Q: The target is a transglycosylase SLT domain-containing protein from a Gemmatimonadota bacterium.

Target sequence: MWNAGRSRAAAALLCVLAPGALEAQSGKSDEAAFLRAVGEHFATPPGEVMVLSRWDLSTAEIPVVLRLATRAGVPPDVVVAQRRRGASWLEIARTYSVHAGDFHVPINGSAGFLAAVYARFEARVASEWRDVSLSDEELVGLVNVRFLSRSLGVPASSVLSELGGGDVVAAYIRLSGRY

Starting nanobody: QVQLQESGGGLVMTGGSLRLSCAVSGRISSNYALAWFRQAPGKEREFVSGMYWDADFTYSADSVKDRFTISRDKTKNTVYLQMNSLKPEDTAVYYCAANPKHFLLAMIENPDNLYWGQGTQVTVSS

Computed backbone of the complex, before any changes:
């Protein structure tokens, strides 16, 4: 039966009784909490979100996959396959008629590490935002700003201030503990 | 709900080829994942190869990816497994499975709640 493979997880806790190993388990626990929040936001079972984390994606890229799959009406592994063939996130989005303006997140105040992105949006009227260029890091940043803001019910500016280093898991933990 | 019926199994010599068929009854959407699993005597059921009805994604287990090809014919509502260069270790009951709720990669790791066919025996002799 397929379920027999789950019994392996229980032995690891008893084998890791050294005091210094708790920090490594805390890091995995934080990532699991982030991925559960991702699953809740995108209506994706936690086991399926965990599958995506094993496919050469950074943790920050998982919300991008799920957002694009949802917008496109395709399974997430279709999006993953396009990424693995070397396409940028914006190129993938464009195949589904999702454009740079669709990633814009309204903010009040500082744009933080996305300041260059917001300058590019501000240089154009909103009808021209489809022509804005976004790097992979910028697109991932915008998606996570929106995801975290909506998932936790916090202002996008608060998310930007916490995401300065790009560590979405740490930002999630700090924001969920504060609000 | 879908119903699945496998056919095309049989006895074949090492190095030979077979094509398995899985007739699908019921309504199929573009995002249905369809896959072949197999179960050898005394072993657990394992994933072989899978695809979506329409979406552009196919995935095969490493042990078969250079020898087996999954495909489908929409006019016949049928999924195929073309098996080439067969080896004795390919001997198993082959099952067709479908998953309307989960994406294909998740199906591999969490095969709970799949729709299953009844299976077709493949025997590869020396």
């Amino acid at each position: 039966m397929w379920n027999a493979g789950r019994s392996r997880a229980a032995a690891a806790l008893l084998c890791v009784l050294a005091p210094g190993a708790l920090e490594a388990q805390s890091g995995k626990s934080d990532e699991a909490a982030f991925l559960r929040a991702v699953g809740e936001h995108f209506a994706t079972p936690p086991g399926e979100v965990m599958v995506l984390s094993r496919w050469d994606l950074s943790t920050a890229e998982i919300p991008v996959v799920l957002r694009l799959a949802t917008r496109a009406g395709v399974p997430p592994d279709v999006v993953v396959a396009q990424r693995r063939r070397g396409a940028s996130w914006l190129e993938i989005a464009r195949t589904y008629s999702v454009h740079a303006g669709d990633f814009h997140v309204p903010i009040n105040g500082s744009a933080g590490f996305l300041a260059a992105v917001y300058a590019r949006f501000e240089a154009r009227v909103a009808s021209e935002w489809r022509d804005v260029s976004l790097s992979d890091e910028e697109l991932v940043g915008l998606v996570n700003v929106r995801f975290l803001s909506r998932s936790l019910g916090v202002p996008a500016s608060s998310v930007l201030s916490e995401l300065g280093g790009g560590d979405v898991v740490a930002a999630y933990i700090r924001l969920s503990g504060r609000y | 709900q879908v119903q699945l019926q496998e056919s095309g199994g049989g006895l074949v010599m090492t190095g030979g080829s077979l094509r398995l068929s899985c007739a699908v009854s019921g309504r199929i959407s573009s995002n249905y994942a369809l896959a072949w699993f197999r179960q050898a005597p005394g072993k657990e059921r394992e994933f072989v190869s899978g695809m979506y009805w329409d979406a552009d994604f196919t995935y095969s287990a490493d042990s078969v990816k250079d020898r087996f090809t999954i495909s489908r014919d929409k006019t016949k509502n049928t999924v195929y497994l073309q098996m080439n260069s067969l080896k004795p270790e390919d001997t198993a009951v082959y099952y067709c499975a479908a998953n309307p709720k989960h994406f294909l990669l998740a199906m591999i790791e969490n095969p709970d709640n799949l729709y299953w066919g009844q299976g077709t025996q493949v025997t590869v002799s020396s």

A: All structures and binding effects discussed here are inferred by computation rather than measured.

Q: With the starting nanobody as the template, what does p.Leu104Ile in CDR3 do?

A: It is expected to reduce affinity. Either residue hydrogen-bonds to target Asp77 through its backbone, so the contacts do not explain the difference.

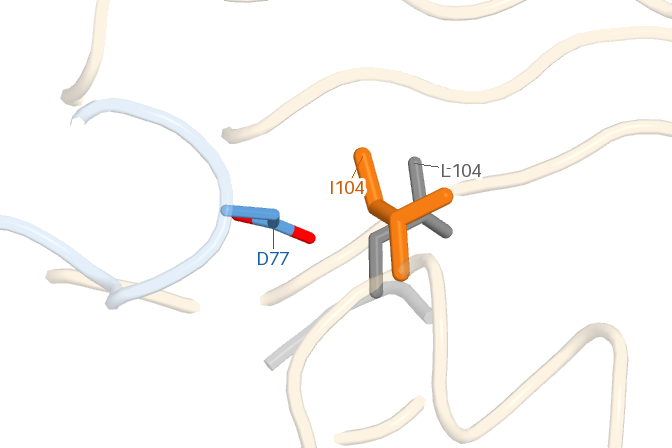
The p.Leu104Ile substitution, with the old side chain in gray, the new one in orange and target Asp77 in blue. Each close-up shows one of several predicted models, with close polar atoms joined by dashes; some don't hold up in repeat predictions, and the text doesn't count them.

Q: What about p.Tyr52Arg in CDR2?

A: This design is expected to be a much weaker binder. The tyrosine lies against target Pro75 and Asp77 and hydrogen-bonds to the latter. With arginine, no reliable binding arrangement emerges, suggesting that a complementary charge cannot replace the ring and its hydroxyl.

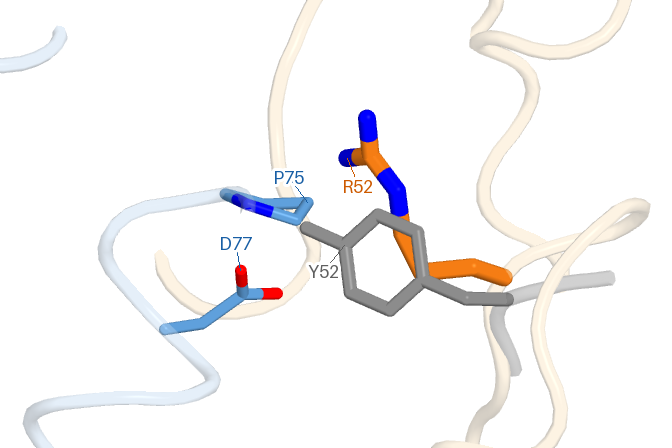
The p.Tyr52Arg substitution beside target Pro75 and Asp77.

Q: And p.Ala106Phe in CDR3?

A: The predicted effect is strongly negative. Alanine sits against target Glu48, whereas the phenylalanine design cannot be placed with confidence. There may be too little room for a ring.

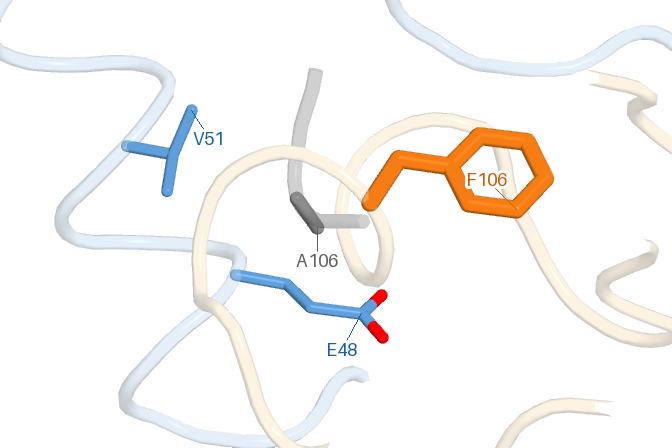
The p.Ala106Phe design overlaid on the template's pose, with target Glu48 and Val51.

Q: How does p.Asp56Ser in CDR2 fare?

A: It is expected to reduce affinity. Both residues only graze target Val78. Binder Ala106 loses its contact with target Glu48, but nothing at position 56 itself clearly explains the result.

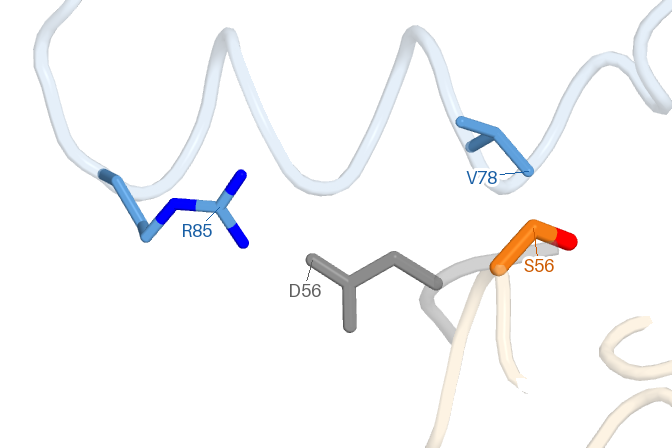
The p.Asp56Ser substitution with target Val78 and Arg85.

Q: What happens with p.Ala106Asn?

A: A much weaker binder is expected. Where alanine rests on target Glu48, asparagine leaves the whole binding arrangement uncertain. Since polar and aromatic replacements fare alike, size is the likelier problem.

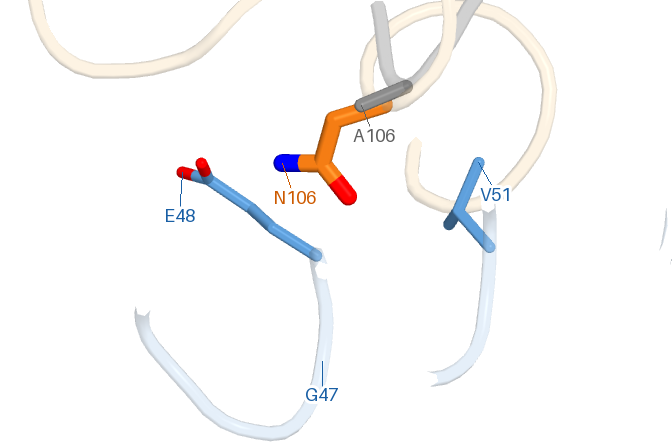
The p.Ala106Asn substitution near target Gly47, Glu48 and Val51.

Q: What about p.His102Thr in CDR3?

A: It is expected to enhance affinity, and this design becomes the template. Threonine keeps histidine's hydrogen bond to target Glu48, although binder positions 102 and 106 both stop packing against that residue. A compact hydroxyl side chain may satisfy the carboxylate with less crowding.

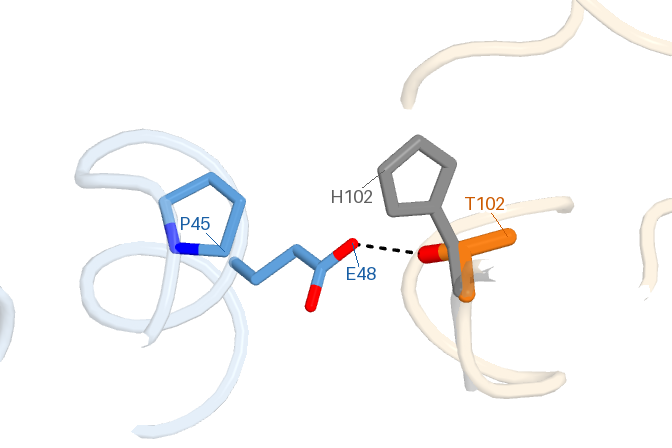
The p.His102Thr substitution with target Pro45 and Glu48.

Q: What does p.Ala55Leu + p.Leu105Phe do, spanning CDR2 and CDR3?

A: The predicted effect is positive, and both substitutions enter the template. Binder Leu55 touches target Pro75, as alanine does. Binder Phe105 keeps leucine's contacts with target Trp55 and Asp77, including the backbone hydrogen bond to Asp77, and also reaches Val80.

Elsewhere, binder Ile108 settles against target Trp55 and binder Glu109 against target Arg54, while Asn31 in CDR1 lets go of target Gly73 and Pro75. The ring may fill a hydrophobic patch more fully, but neither substitution can be credited alone.

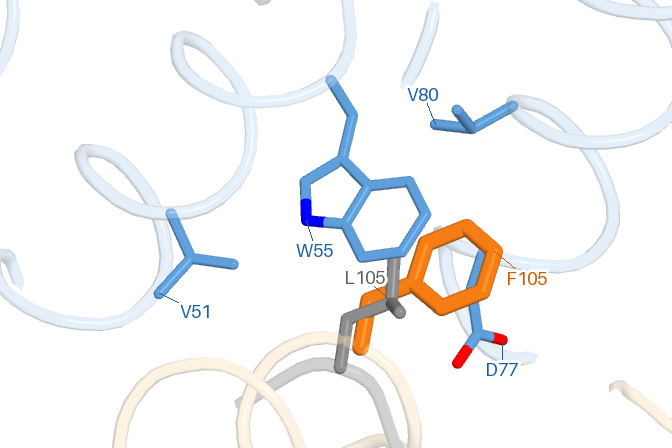
The p.Leu105Phe substitution among target Val51, Trp55, Asp77 and Val80.

Q: And p.Leu104Phe?

A: It is expected to reduce affinity sharply. The backbone hydrogen bond to target Asp77 persists, and the ring now lies against that residue. Binder Asn31 regains target Pro75, while binder Glu109 loses its packing against target Arg54. A bulky nonpolar ring may be a poor neighbor for the aspartate, despite the added contact.

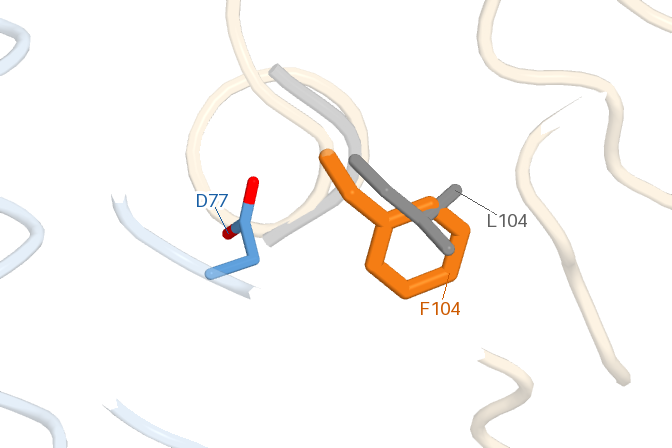
The p.Leu104Phe substitution beside target Asp77.

Q: What does p.Leu104Ile do on the current template?

A: Here it is expected to give a stronger binder, and Ile104 joins the template. The backbone bond to target Asp77 is unchanged, so the contacts offer no explanation. The same substitution is unfavorable in the starting nanobody, which suggests that the intervening changes alter how the loop accommodates a beta-branched residue.

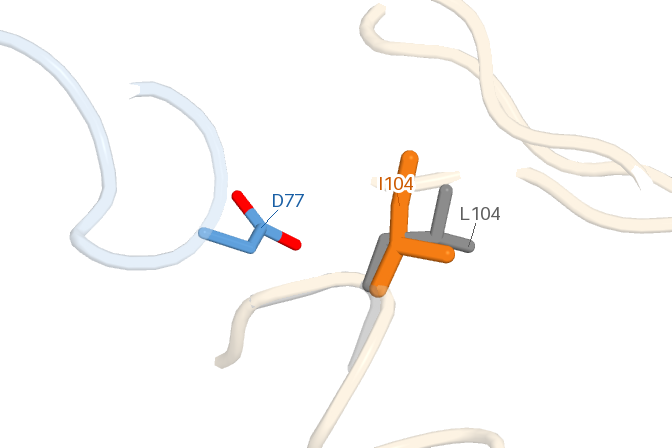
The p.Leu104Ile substitution beside target Asp77.

Q: What about p.Pro111Ser in CDR3?

A: The predicted effect is neutral, so the template stays. Neither residue makes lasting contact with the target. Binder Asn31 gains a hydrogen bond to the backbone of target Gly73 and binder Tyr52 meets target Val78, while binder Glu109 loses a hydrogen bond to target Trp55.

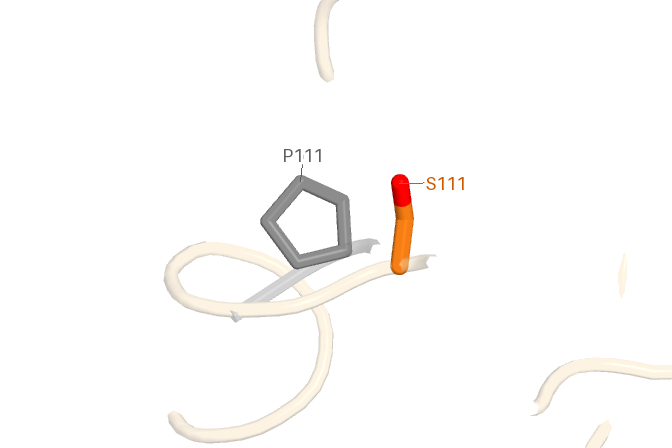
The p.Pro111Ser substitution, with no target residue close enough to draw.

Q: How does p.Phe105Asn fare?

A: This design is expected to be a far weaker binder. Asparagine still touches target Trp55 but loses Val80 and Asp77, including the backbone hydrogen bond. The nanobody shifts: its Tyr59 and Ile108 leave target Trp55, and its Glu109 no longer packs against target Arg54, though its Asn31 bonds to target Gly73. A large hydrophobic residue here appears to anchor the surrounding interface.

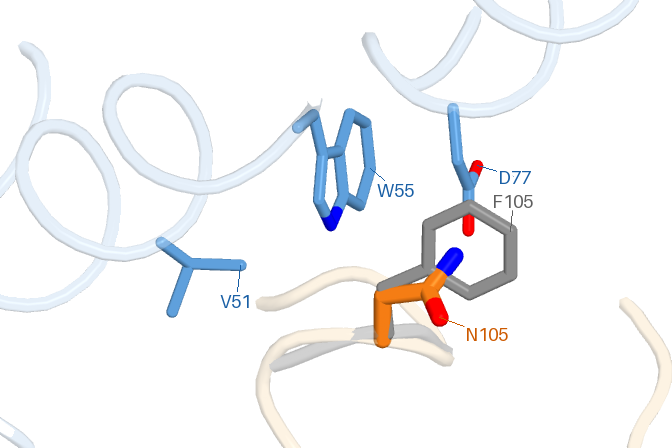
The p.Phe105Asn substitution, with the template overlaid on the new pose beside target Val51, Trp55 and Asp77.

Q: And p.Lys101Arg in CDR3?

A: Affinity is expected to stay about the same, and the template keeps lysine. Both positive side chains only brush target Glu48, so the exchange probably matters little.

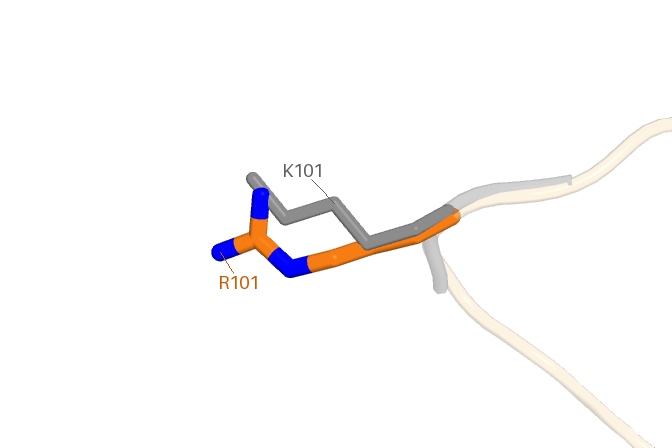
The p.Lys101Arg substitution, with no target residue in drawing range.

Q: What happens with p.Phe103Val + p.Phe105Ile in CDR3?

A: The predicted effect is strongly negative. In the template, Phe103 nestles among target Glu48, Val51, Leu52, Pro76 and Asp77, while Phe105 covers target Trp55, Asp77 and Val80. The smaller pair yields no dependable model of the complex. Hydrophobicity without enough bulk seems insufficient, though the individual effects cannot be separated.

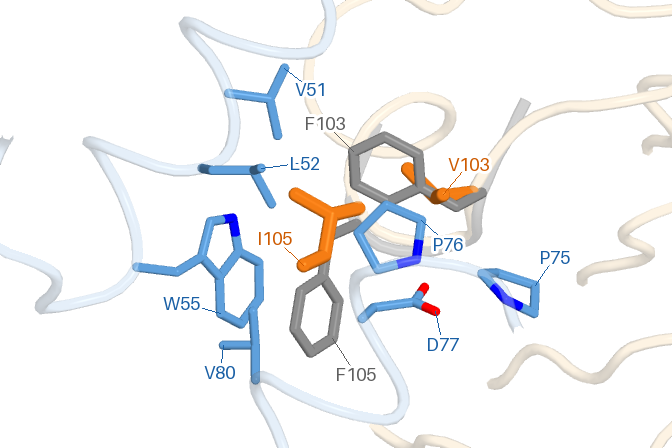
The p.Phe103Val + p.Phe105Ile design overlaid on the template's pose, with target Val51, Leu52, Trp55, Pro75, Pro76, Asp77 and Val80.

Q: What about combining p.Lys101Arg + p.Pro111Ser?

A: The predicted effect is again neutral, and neither is carried forward. Position 101 still skims target Glu48 and position 111 has no stable partner. Binder Glu109 loses its packing against target Arg54 at no evident cost.

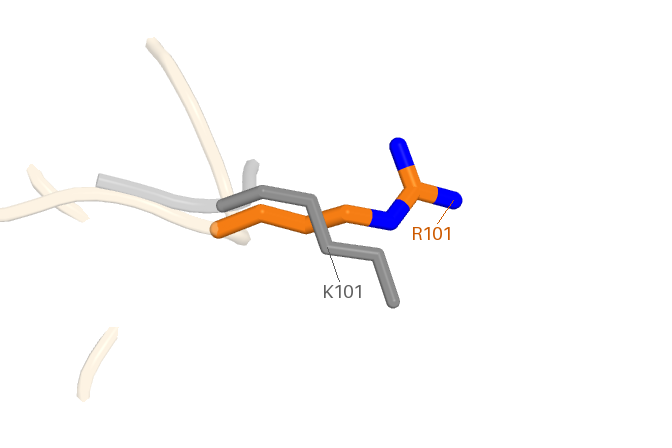
The p.Lys101Arg substitution in the combined design, with no target residue near enough to show.

Q: What does p.Thr102Asn + p.Asn110Tyr in CDR3 do?

A: It is expected to reduce affinity. Position 102 gives up its hydrogen bond to target Glu48 and merely grazes target Pro75. Position 110 goes from brushing target Gly47 and Val51 to resting on Val51. The lost bond may outweigh the new packing, but neither substitution is seen alone.

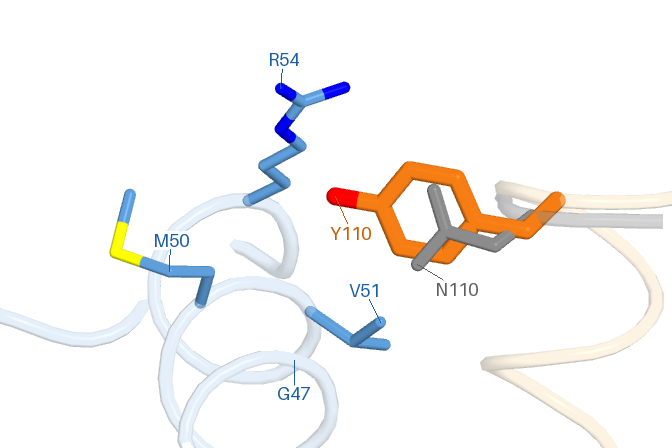
The p.Asn110Tyr substitution with target Gly47, Met50, Val51 and Arg54.

Q: And p.Glu109Thr in CDR3?

A: A weaker binder is expected. Threonine still touches target Val51, but a hydrogen bond replaces the salt bridge and packing with target Arg54, and the bond to target Trp55 disappears. Binder Asn31 and Tyr52 pick up target Gly73 and Val78, respectively, apparently without making up for glutamate's charge and reach.

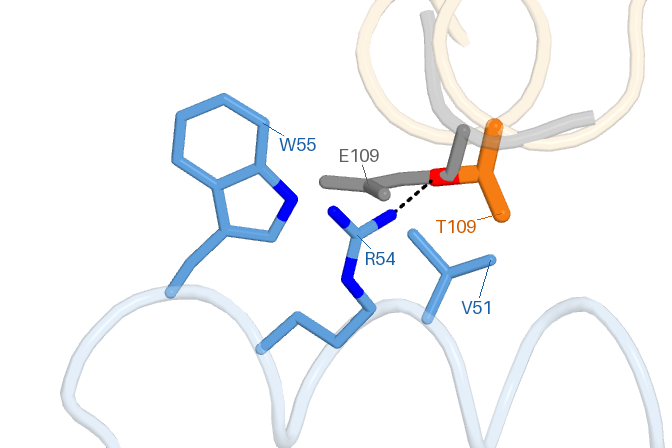
The p.Glu109Thr substitution with target Val51, Arg54 and Trp55.

Q: How does p.Tyr52Leu fare?

A: It is expected to reduce affinity greatly. Leucine keeps target Pro75 but loses both the packing and the hydrogen bond with target Asp77. New contacts from binder Leu55 to target Val74 and binder Ile104 to target Asp77 do not compensate. As with arginine, the likely lesson is that this position needs ring and hydroxyl together.

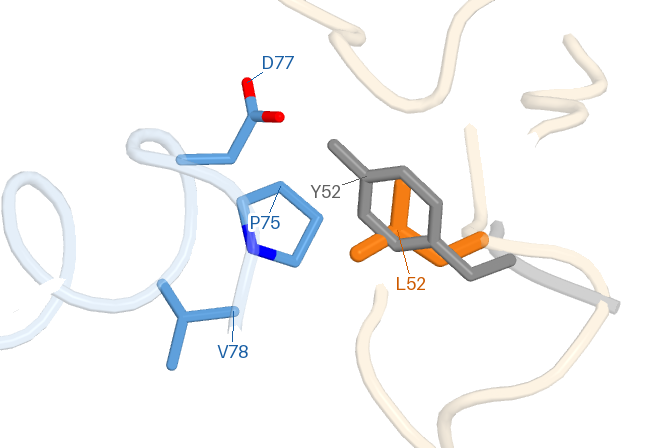
The p.Tyr52Leu substitution with target Pro75, Asp77 and Val78.

Q: Which design comes out best overall?

A: The one carrying p.Ala55Leu + p.His102Thr + p.Leu104Ile + p.Leu105Phe. It is expected to be a much stronger binder than the starting nanobody, and its interface is modelled with confidence.

Final sequence: QVQLQESGGGLVMTGGSLRLSCAVSGRISSNYALAWFRQAPGKEREFVSGMYWDLDFTYSADSVKDRFTISRDKTKNTVYLQMNSLKPEDTAVYYCAANPKTFIFAMIENPDNLYWGQGTQVTVSS

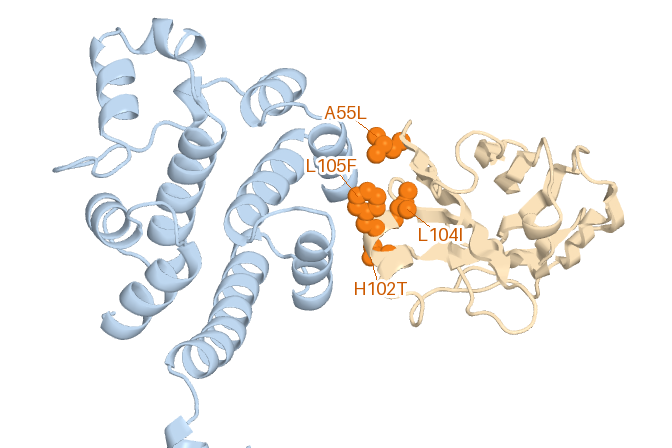
The final complex, with the target in pale blue, the binder in pale orange and the changed side chains as orange spheres.

Q: What does this target want from a binder?

A: The predictions favor hydrogen bonds to target Asp77, from binder Tyr52 and the backbone at 104 and 105, surrounded by aromatic packing. Binder Phe103 covers the patch around target Val51, Leu52 and Pro76, and binder Phe105 spans target Trp55 and Val80. The binder's Tyr59 and Ile108 also flank target Trp55, its Phe57 lies over target Asp77, Val78 and Ala81, and its Leu55 meets target Pro75.

Among the polar contacts, they favor a compact hydrogen-bond donor at binder position 102 for target Glu48, and glutamate at 109 for target Arg54 and Trp55. Isoleucine is favored at 104 only in the later template, while the exchanges at 101 and 111 make little difference.

They disfavor enlarging binder Ala106, putting phenylalanine at 104 or serine at 56, replacing Tyr52, shortening Glu109, making 105 small and polar, or shrinking 103 and 105 together.